# Mutating an antibody Fv against putative ribose-5-phosphate isomerase B

The target is a bacterial putative ribose-5-phosphate isomerase B: MSKTIVIGSDHGGFNLKKVLIEALQDWGYTVEDEGPDCLDSCDYPLFAAKVVDKIKADNEKLGVLICGTGQGMTMTANRMGVRAALCTNEFLARMSREHNDARILCLGERVTGQGVALGILKAFLETDFGGDRHQRRIDLIDTVSK

The starting Fv, with VH and VL each numbered sequentially: VH: EVQLVESGGGLIQPGGSLRLSCVVSGFDIDDHAMSWIRQAPGKGLEWVSVIGVFGQTQYADSVKGRFTISRDSSQNTLYLQMNSLRAEDTAVYYCARNELLRLAWGQGTLVTVSS VL: DIQMTQSPSPLSASVGDRVTITCQASQDISDYLNWYQQKPGKAPKLLIHDATTLEAGVPSRFSGSGSGTDFTFTISSLQPEDIATYYCQQSKKWPLTFGGGTKVEIK

Computed backbone of the complex, before any changes:
């Protein structure tokens, strides 16, 4: 069971990131905030890369990436080779974990209200990977993307 | 009304074991991170252990390997199993609920480890 | 771990005095700081959360200020019932850590 969550955003996801950090701490998680630490305009791929690198280095960690829509964070993380899921509801969050072993949850601050985002995050964190047949299909994701 | 009631403290010899209990009411124990925090006589407050919303546990280095935090959702009860007790474990042990980054405290139970 | 350094300890003051207690964190904790009051034989009681916000029912003579690493707790006019030990506590990271405490006494 993961004890550490690595979180990052761009300026467009900064406020939601703060809300999620507070909830994660309140729920008893260790949080590693990869930035940014202010609202100044910034380049989301740089912060996505920081989170992805930590997730690659430690199989026990899960990640959260937030930008305006979540799209850029999702695309960057997946191109870097860590399974990331953009989730707009709790069902997608549960399935992304249970079936796809998603390692990074992506959210859009302009898409998802704070209360719904907290519910999505909870669903992502409480759901374990199902393994078995799903593992084989996940391995194909890497094979076909070559 | 939120209440946290600790029990199970007492006098024990070094090397002994005790299990502390904290019965909570006014909330579901599974919805909050729950901690044990202790205070040696005349000393300050020291965090001991936490169990998170999804069952994840953390321990202070001074108790790691000797103490085990757990909960029973059906009885709304937090536990601290304390093994290999030492004199420096003598303290009042508080059960605490974490909510919105704030602690709500029980009244504590005294553990005295002495020959 | 985040170290919390609290001063003074102890503190003596007269009824009606302004009392100031400071708390310093070893790293930036933004506004994730709480202040507790503990009377002898009692559990700690939350007075201030998020550095500045009074808990419901807490008298307005109590206040908190600061952010980042330096925080201040103030009693604007000390009352006899304010005799207690006061603790700061950071809530930014696990493990939760506390200041060493400030025992406030009436001289």
């Amino acid at each position: 069971m993961s004890k550490t969550i690595v979180i990052g955003s761009d300026h467009g996801g900064f406020n939601l990131k703060k809300v999620l950090i507070e909830a994660l701490q309140d729920w008893g998680y260790t949080v590693e905030d990869e930035g940014p630490d202010c609202l100044d305009s910034c380049d989301y791929p740089l912060f996505a890369a920081k989170v992805v690198d930590k997730i690659k280095a430690d199989n026990e960690k899960l990640g959260v990436l937030i930008c305006g829509t979540g799209q850029g964070m999702t695309m960057t993380a997946n191109r870097m080779g860590v399974r990331a899921a953009l989730c707009t509801n709790e069902f997608l969050a549960r399935m992304s974990r249970e079936h796809n072993d998603a390692r990074i949850l992506c959210l859009g601050e302009r898409v998802t209200g704070q209360g719904v985002a907290l519910g999505i995050l909870k669903a992502f964190l409480e759901t374990d990977f199902g393994g078995d047949r799903h593992q084989r299909r996940i391995d194909l994701i890497d094979t076909v993307s070559k | 009304e939120v209440q946290l009631v600790e029990s199970g403290g007492g006098l024990i010899q070094p090397g002994g074991s005790l299990r502390l209990s904290c019965v909570v009411s006014g909330f579901d124990i599974d919805d909050h991170a729950m901690s044990w925090i202790r205070q040696a006589p005349g000393k300050g407050l020291e965090w001991v252990s936490v169990i998170g919303v999804f069952g994840q546990t953390q321990y202070a280095d001074s108790v790691k390997g000797r103490f085990t935090i757990s909960r029973d959702s059906s009885q709304n009860t937090l536990y601290l199993q304390m093994n290999s007790l030492r004199a420096e474990d003598t303290a009042v042990y508080y059960c605490a609920r974490n909510e919105l980054l704030r602690l709500a405290w029980g009244q504590g139970t005294l553990v005295t480890v002495s020959s | 771990d985040i170290q919390m350094t609290q001063s003074p300890s102890p503190l003596s003051a007269s009824v009606g005095d302004r009392v100031t207690i400071t708390c310093q964190a070893s790293q930036d904790i933004s506004d994730y700081l709480n202040w507790y009051q503990q009377k002898p034989g009692k559990a700690p009681k939350l007075l201030i959360h998020d550095a500045t916000t009074l808990e419901a029912g807490v008298p307005s003579r109590f206040s908190g200020s600061g952010s980042g690493t330096d925080f201040t707790f103030t009693i604007s006019s000390l009352q006899p019932e304010d005799i207690a030990t006061y603790y700061c506590q950071q809530s930014k990271k696990w493990p939760l850590t506390f200041g060493g405490g400030t025992k406030v006494e009436i001289k």

All structures and binding changes here are a model's predictions, not measurements.

1. What does VL K92→T/W94→F do, given that K92 hydrogen-bonds through its backbone to target Q25, while W94 bonds to the Q25 backbone and rests on target G28? The result is a large predicted loss, and the model cannot place the mutant reliably. Phenylalanine lacks tryptophan's ring NH, so a missing hydrogen bond is a plausible cause, though the threonine may contribute.

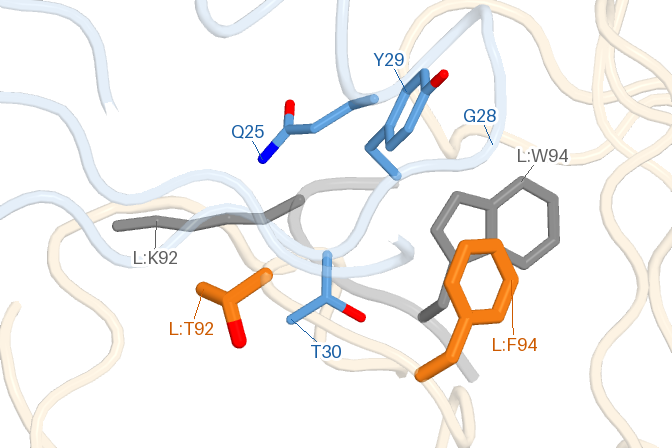
VL K92→T/W94→F near target Q25 and G28, with old side chains in gray, new ones in orange and target residues in blue. Throughout, dashed lines are the polar contacts of just the one model drawn; the text follows the consensus of the predictions, so the two can differ.

2. VH Q56 hydrogen-bonds to the backbone of target W27 and lies against target Y29, while VH E99 grazes target D26. How does VH Q56→R/E99→K fare? It is predicted to be strongly deleterious. No dependable binding mode emerges. Added positive charge might seem to suit an acidic helix, but arginine may be too long to keep glutamine's backbone bond.

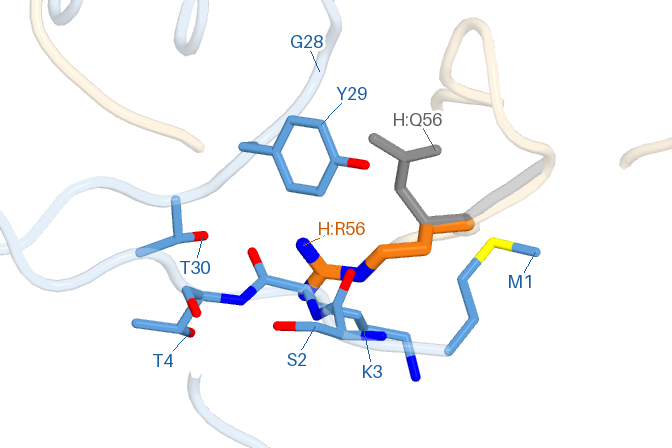
VH Q56→R, overlaid on the working design's pose, near target K3, G28 and Y29.

3. What follows from VH T57→I/L101→T, where T57 just reaches target K3, and L101 lies across target E22, Q25 and D26 with its backbone bonded to D26? This mutant is a far poorer predicted binder, and its placement is uncertain. Threonine is probably too short and polar to cover the helix as leucine does, although the two mutations cannot be separated.

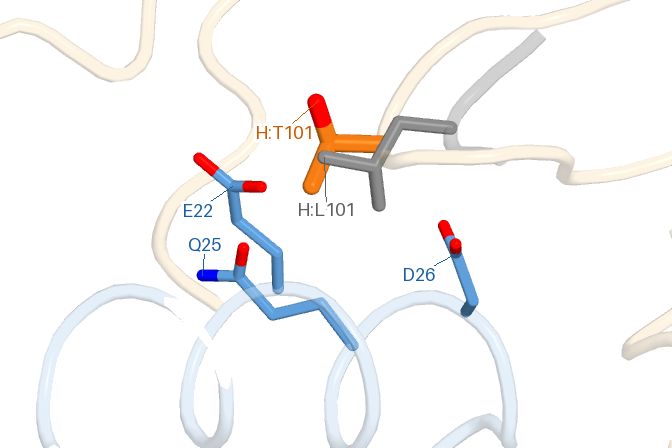
VH L101→T beside target E22, Q25 and D26.

4. VH F54 nestles among target Y29, K122, L125 and E126, and VH E99 skims target D26. What is the effect of VH F54→Y/E99→V? A large loss is predicted, with no trustworthy structure to inspect. Tyrosine's hydroxyl may be hard to accommodate in this partly nonpolar patch, or valine may disturb CDR-H3.

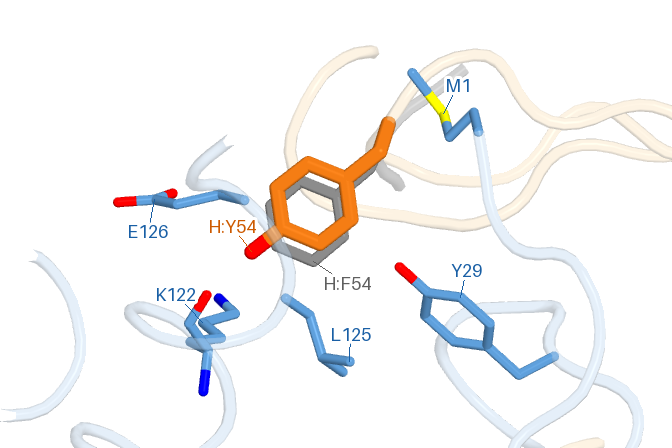
VH F54→Y, overlaid on the working design's pose, among target Y29, K122, L125 and E126.

5. What about VH E99→Y/VL S91→N, at positions that only brush target D26 and Q25, respectively? The pair is predicted to be beneficial, and the mutant becomes the working design. Both new residues remain marginal to the interface, so contacts do not explain the gain. Removing a negative charge near target D26 is one possible reason.

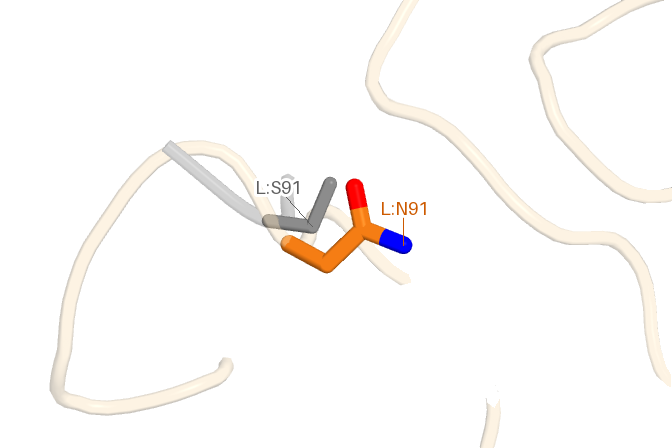
VL S91→N, with no target residue close enough to be drawn.

6. VH N98 hydrogen-bonds to the backbone and side chain of target D26, and VL Y32 bonds to and leans on target E22. How does VH N98→E/VL Y32→H compare? It is a much poorer predicted binder than the working design, and the model settles on no clear arrangement. Glutamate beside target D26 likely brings charge repulsion; the histidine's share is unknown.

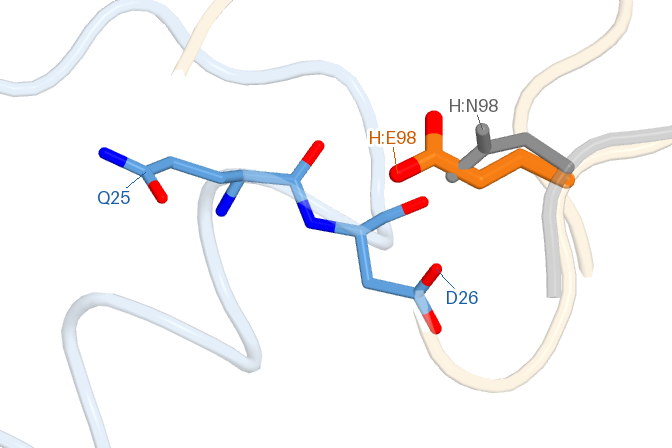
VH N98→E, overlaid on the working design's pose, near target Q25 and D26.

7. What happens with VH F54→I/Q58→G, which replaces the ring lying against target Y29, K122, L125 and E126 and the amide bonded to the target G28 backbone? The predicted loss is large. VH I54 keeps only Y29 and E126, and VH G58 merely grazes target M1. VH A33 gains a backbone bond to target D26, but VH N98 loses its bond to that residue's backbone and VH L101 no longer packs against it. The smaller side chains may let the whole interface shift.

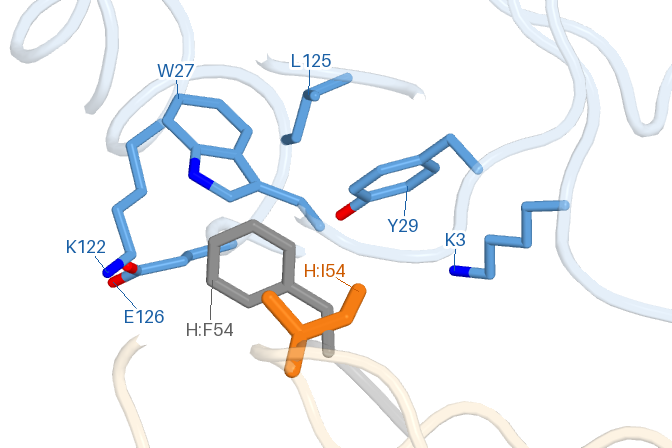
VH F54→I among target Y29, K122, L125 and E126.

8. VH Q58 bonds to the target G28 backbone, and VL Y32 both bonds to and rests against target E22. What does VH Q58→N/VL Y32→N bring? It brings a predicted gain, and both mutations are carried forward. VH N58 now only skims target T30, VL N32 scarcely reaches E22, and VL D31 comes close to the like-charged E22. These contacts do not account for the improvement.

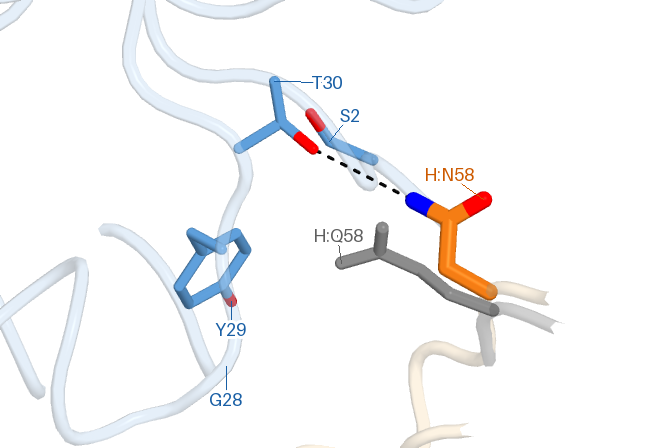
VH Q58→N near target G28, Y29 and T30.

9. How does VH T57→S/L101→I fare, when the T57 backbone now bonds to target K3 and L101 still covers target E22, Q25 and D26? It is predicted to be highly deleterious, leaving the binding mode unresolved. Isoleucine is as nonpolar as leucine but branches nearer the backbone, which may spoil the fit against the helix. The serine could also be involved.

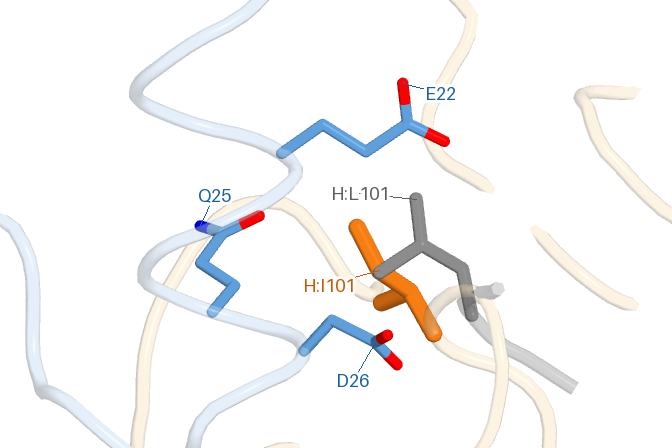
VH L101→I beside target E22, Q25 and D26.

10. What if the pairing is VH Y99→R/L101→I, changing that same leucine and a tyrosine that lightly touches target D26? Again a large loss is predicted, without a reliable complex. Every mutant that replaces VH L101 has fared badly, which points to a need for leucine's shape, though none changes it alone.

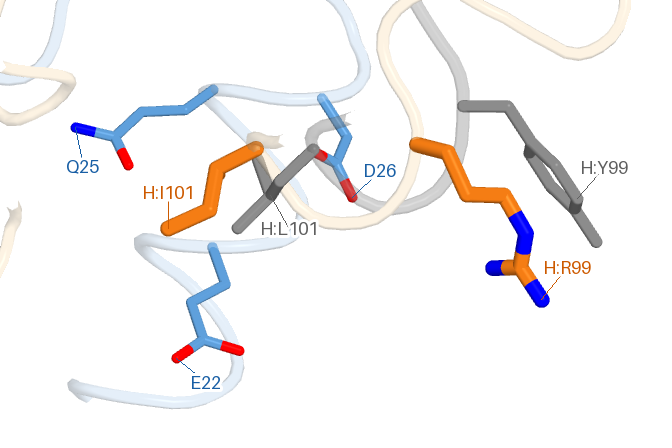
VH Y99→R/L101→I near target E22, Q25 and D26.

11. VH I29 has no consistent target contact, whereas VH N98 hydrogen-bonds to the backbone and side chain of target D26. What comes of VH I29→L/N98→Q? The mutant is a better predicted binder and takes over as the working design. VH L29 still makes no steady contact, while VH Q98 bonds to the target Q25 backbone and lies against D26. VL N32 gains a bond to target E22, and VL N91 now bonds to Q25 through its side chain instead of its backbone. The longer, uncharged amide may seat the helix better, though L29 could help indirectly.

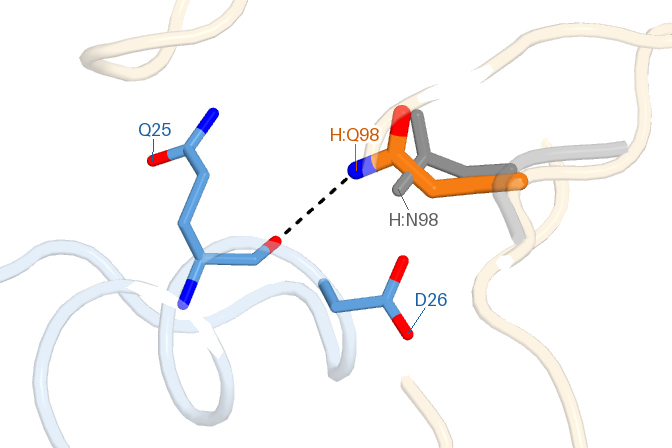
VH N98→Q beside target Q25 and D26.

12. What does VH V53→I/VL N91→S do, where V53 rests on target W27 and pairs with its backbone, and N91 bonds to target Q25? It is predicted to be neutral, so the working design stays. VH I53 keeps the W27 contacts and also reaches target K122, while VL S91 gives up the Q25 bond. The effects may cancel, or both may be small.

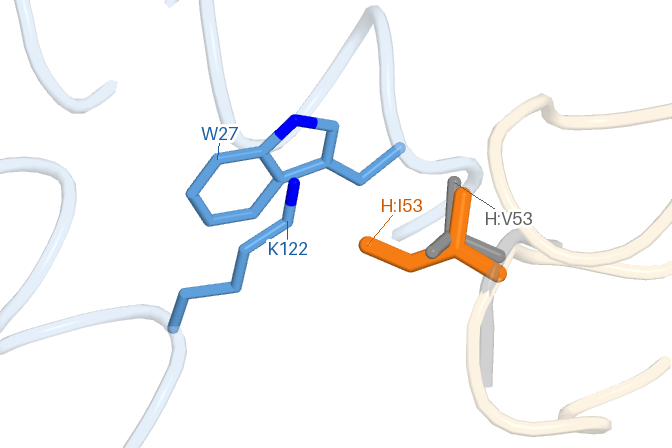
VH V53→I near target W27 and K122.

13. VH A33 sits against target W27, and the VH T57 backbone bonds to target K3. How does VH A33→N/T57→Q turn out? A far poorer predicted binder results, with no well-defined position on the target. Asparagine may crowd W27 where alanine's methyl group fits. Glutamine could in principle keep the backbone bond, but it cannot be ruled out as a cause.

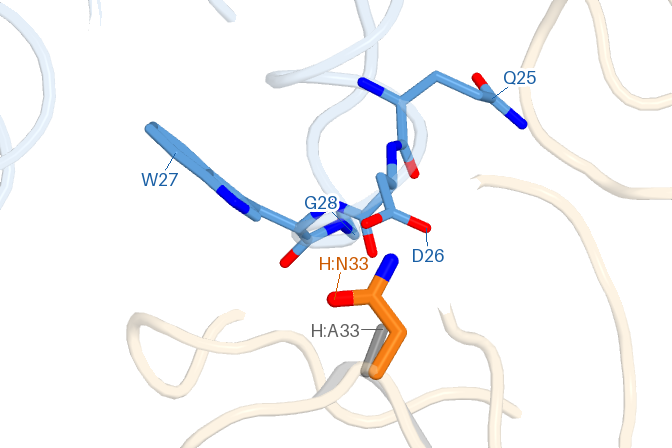
VH A33→N, overlaid on the working design's pose, near target D26 and W27.

14. What is the effect of VL D31→N/K93→P, given that D31 lies near the like-charged target E22 and K93 brushes target Q25? The pair is predicted to be strongly deleterious. VL N31 has no lasting contact, VL P93 presses on Q25, and VL W94 gains contact with target Y29. However, VH A33 leaves target W27, VH Q98 loses its bond to the Q25 backbone, and VL N32 loses its bond to E22. Proline may reshape CDR-L3 and shift the Fv, outweighing any relief from repulsion.

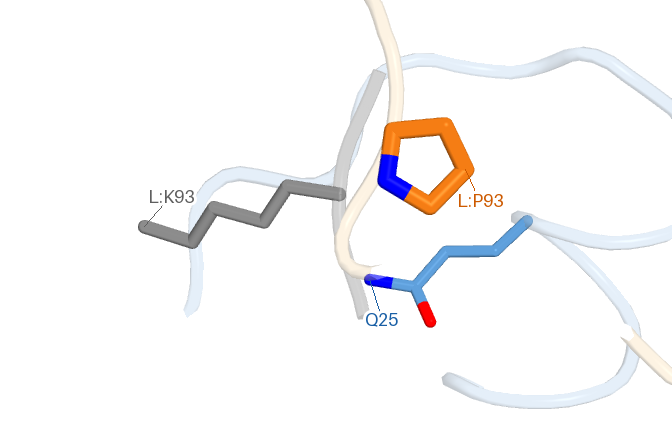
VL K93→P beside target Q25.

15. VH Q56 now lies against target M1, K3 and Y29 while bonding to the target W27 backbone, and VH Y99 grazes target D26. What happens with VH Q56→R/Y99→K? There is a large predicted loss, and the complex is too uncertain to interpret. Mutant 2 introduces the same residues with the same result. Arginine may break the backbone bond or repel target K3, but its effect is never separated from the lysine's.

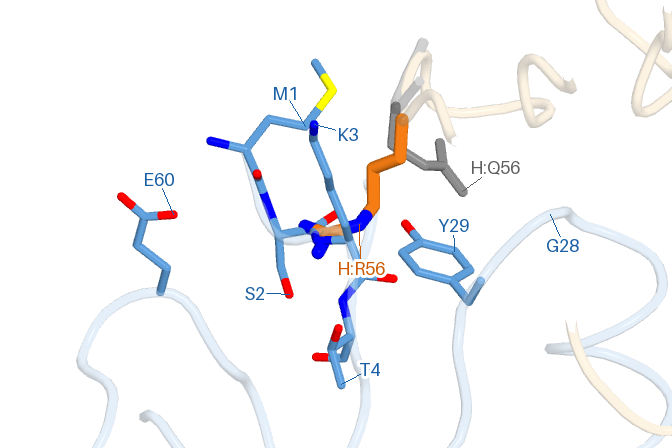
VH Q56→R, overlaid on the working design's pose, near target M1, K3 and Y29.

The best design overall is mutant 11, a far better predicted binder than the start, with a confidently modelled interface. It carries VH I29→L/Q58→N/N98→Q/E99→Y and VL Y32→N/S91→N.

Its sequence: VH: EVQLVESGGGLIQPGGSLRLSCVVSGFDLDDHAMSWIRQAPGKGLEWVSVIGVFGQTNYADSVKGRFTISRDSSQNTLYLQMNSLRAEDTAVYYCARQYLLRLAWGQGTLVTVSS VL: DIQMTQSPSPLSASVGDRVTITCQASQDISDNLNWYQQKPGKAPKLLIHDATTLEAGVPSRFSGSGSGTDFTFTISSLQPEDIATYYCQQNKKWPLTFGGGTKVEIK

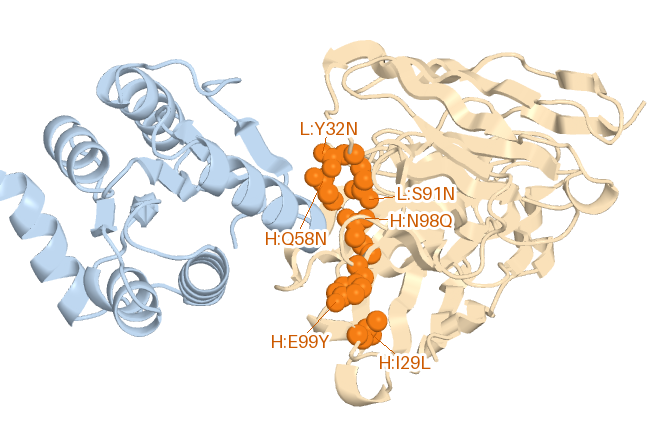
The whole final complex, with the target in pale blue, the binder in pale orange and side chains that differ from the start as orange spheres.

The predictions favor a binder that grips the target helix from E22 to W27 with close packing and hydrogen bonds, many involving backbone atoms. For packing, they favor leucine at VH 101 across the helix, a small alanine at VH 33 and valine or isoleucine at VH 53 against target W27, and phenylalanine at VH 54 between target Y29 and the helix bearing K122, L125 and E126. For hydrogen bonding, they favor tryptophan at VL 94 and uncharged amides at VH 56, VH 98 and VL 32, with the VH L100 and L101 backbones holding target D26. VL 91 appears more tolerant.

The predictions disfavor an acid at VH 98, basic residues at VH 56 and 99 together, branching near the backbone at VH 54 or 101, and proline at VL 93. Because every mutant carries a pair of mutations, each preference at a single position remains an inference.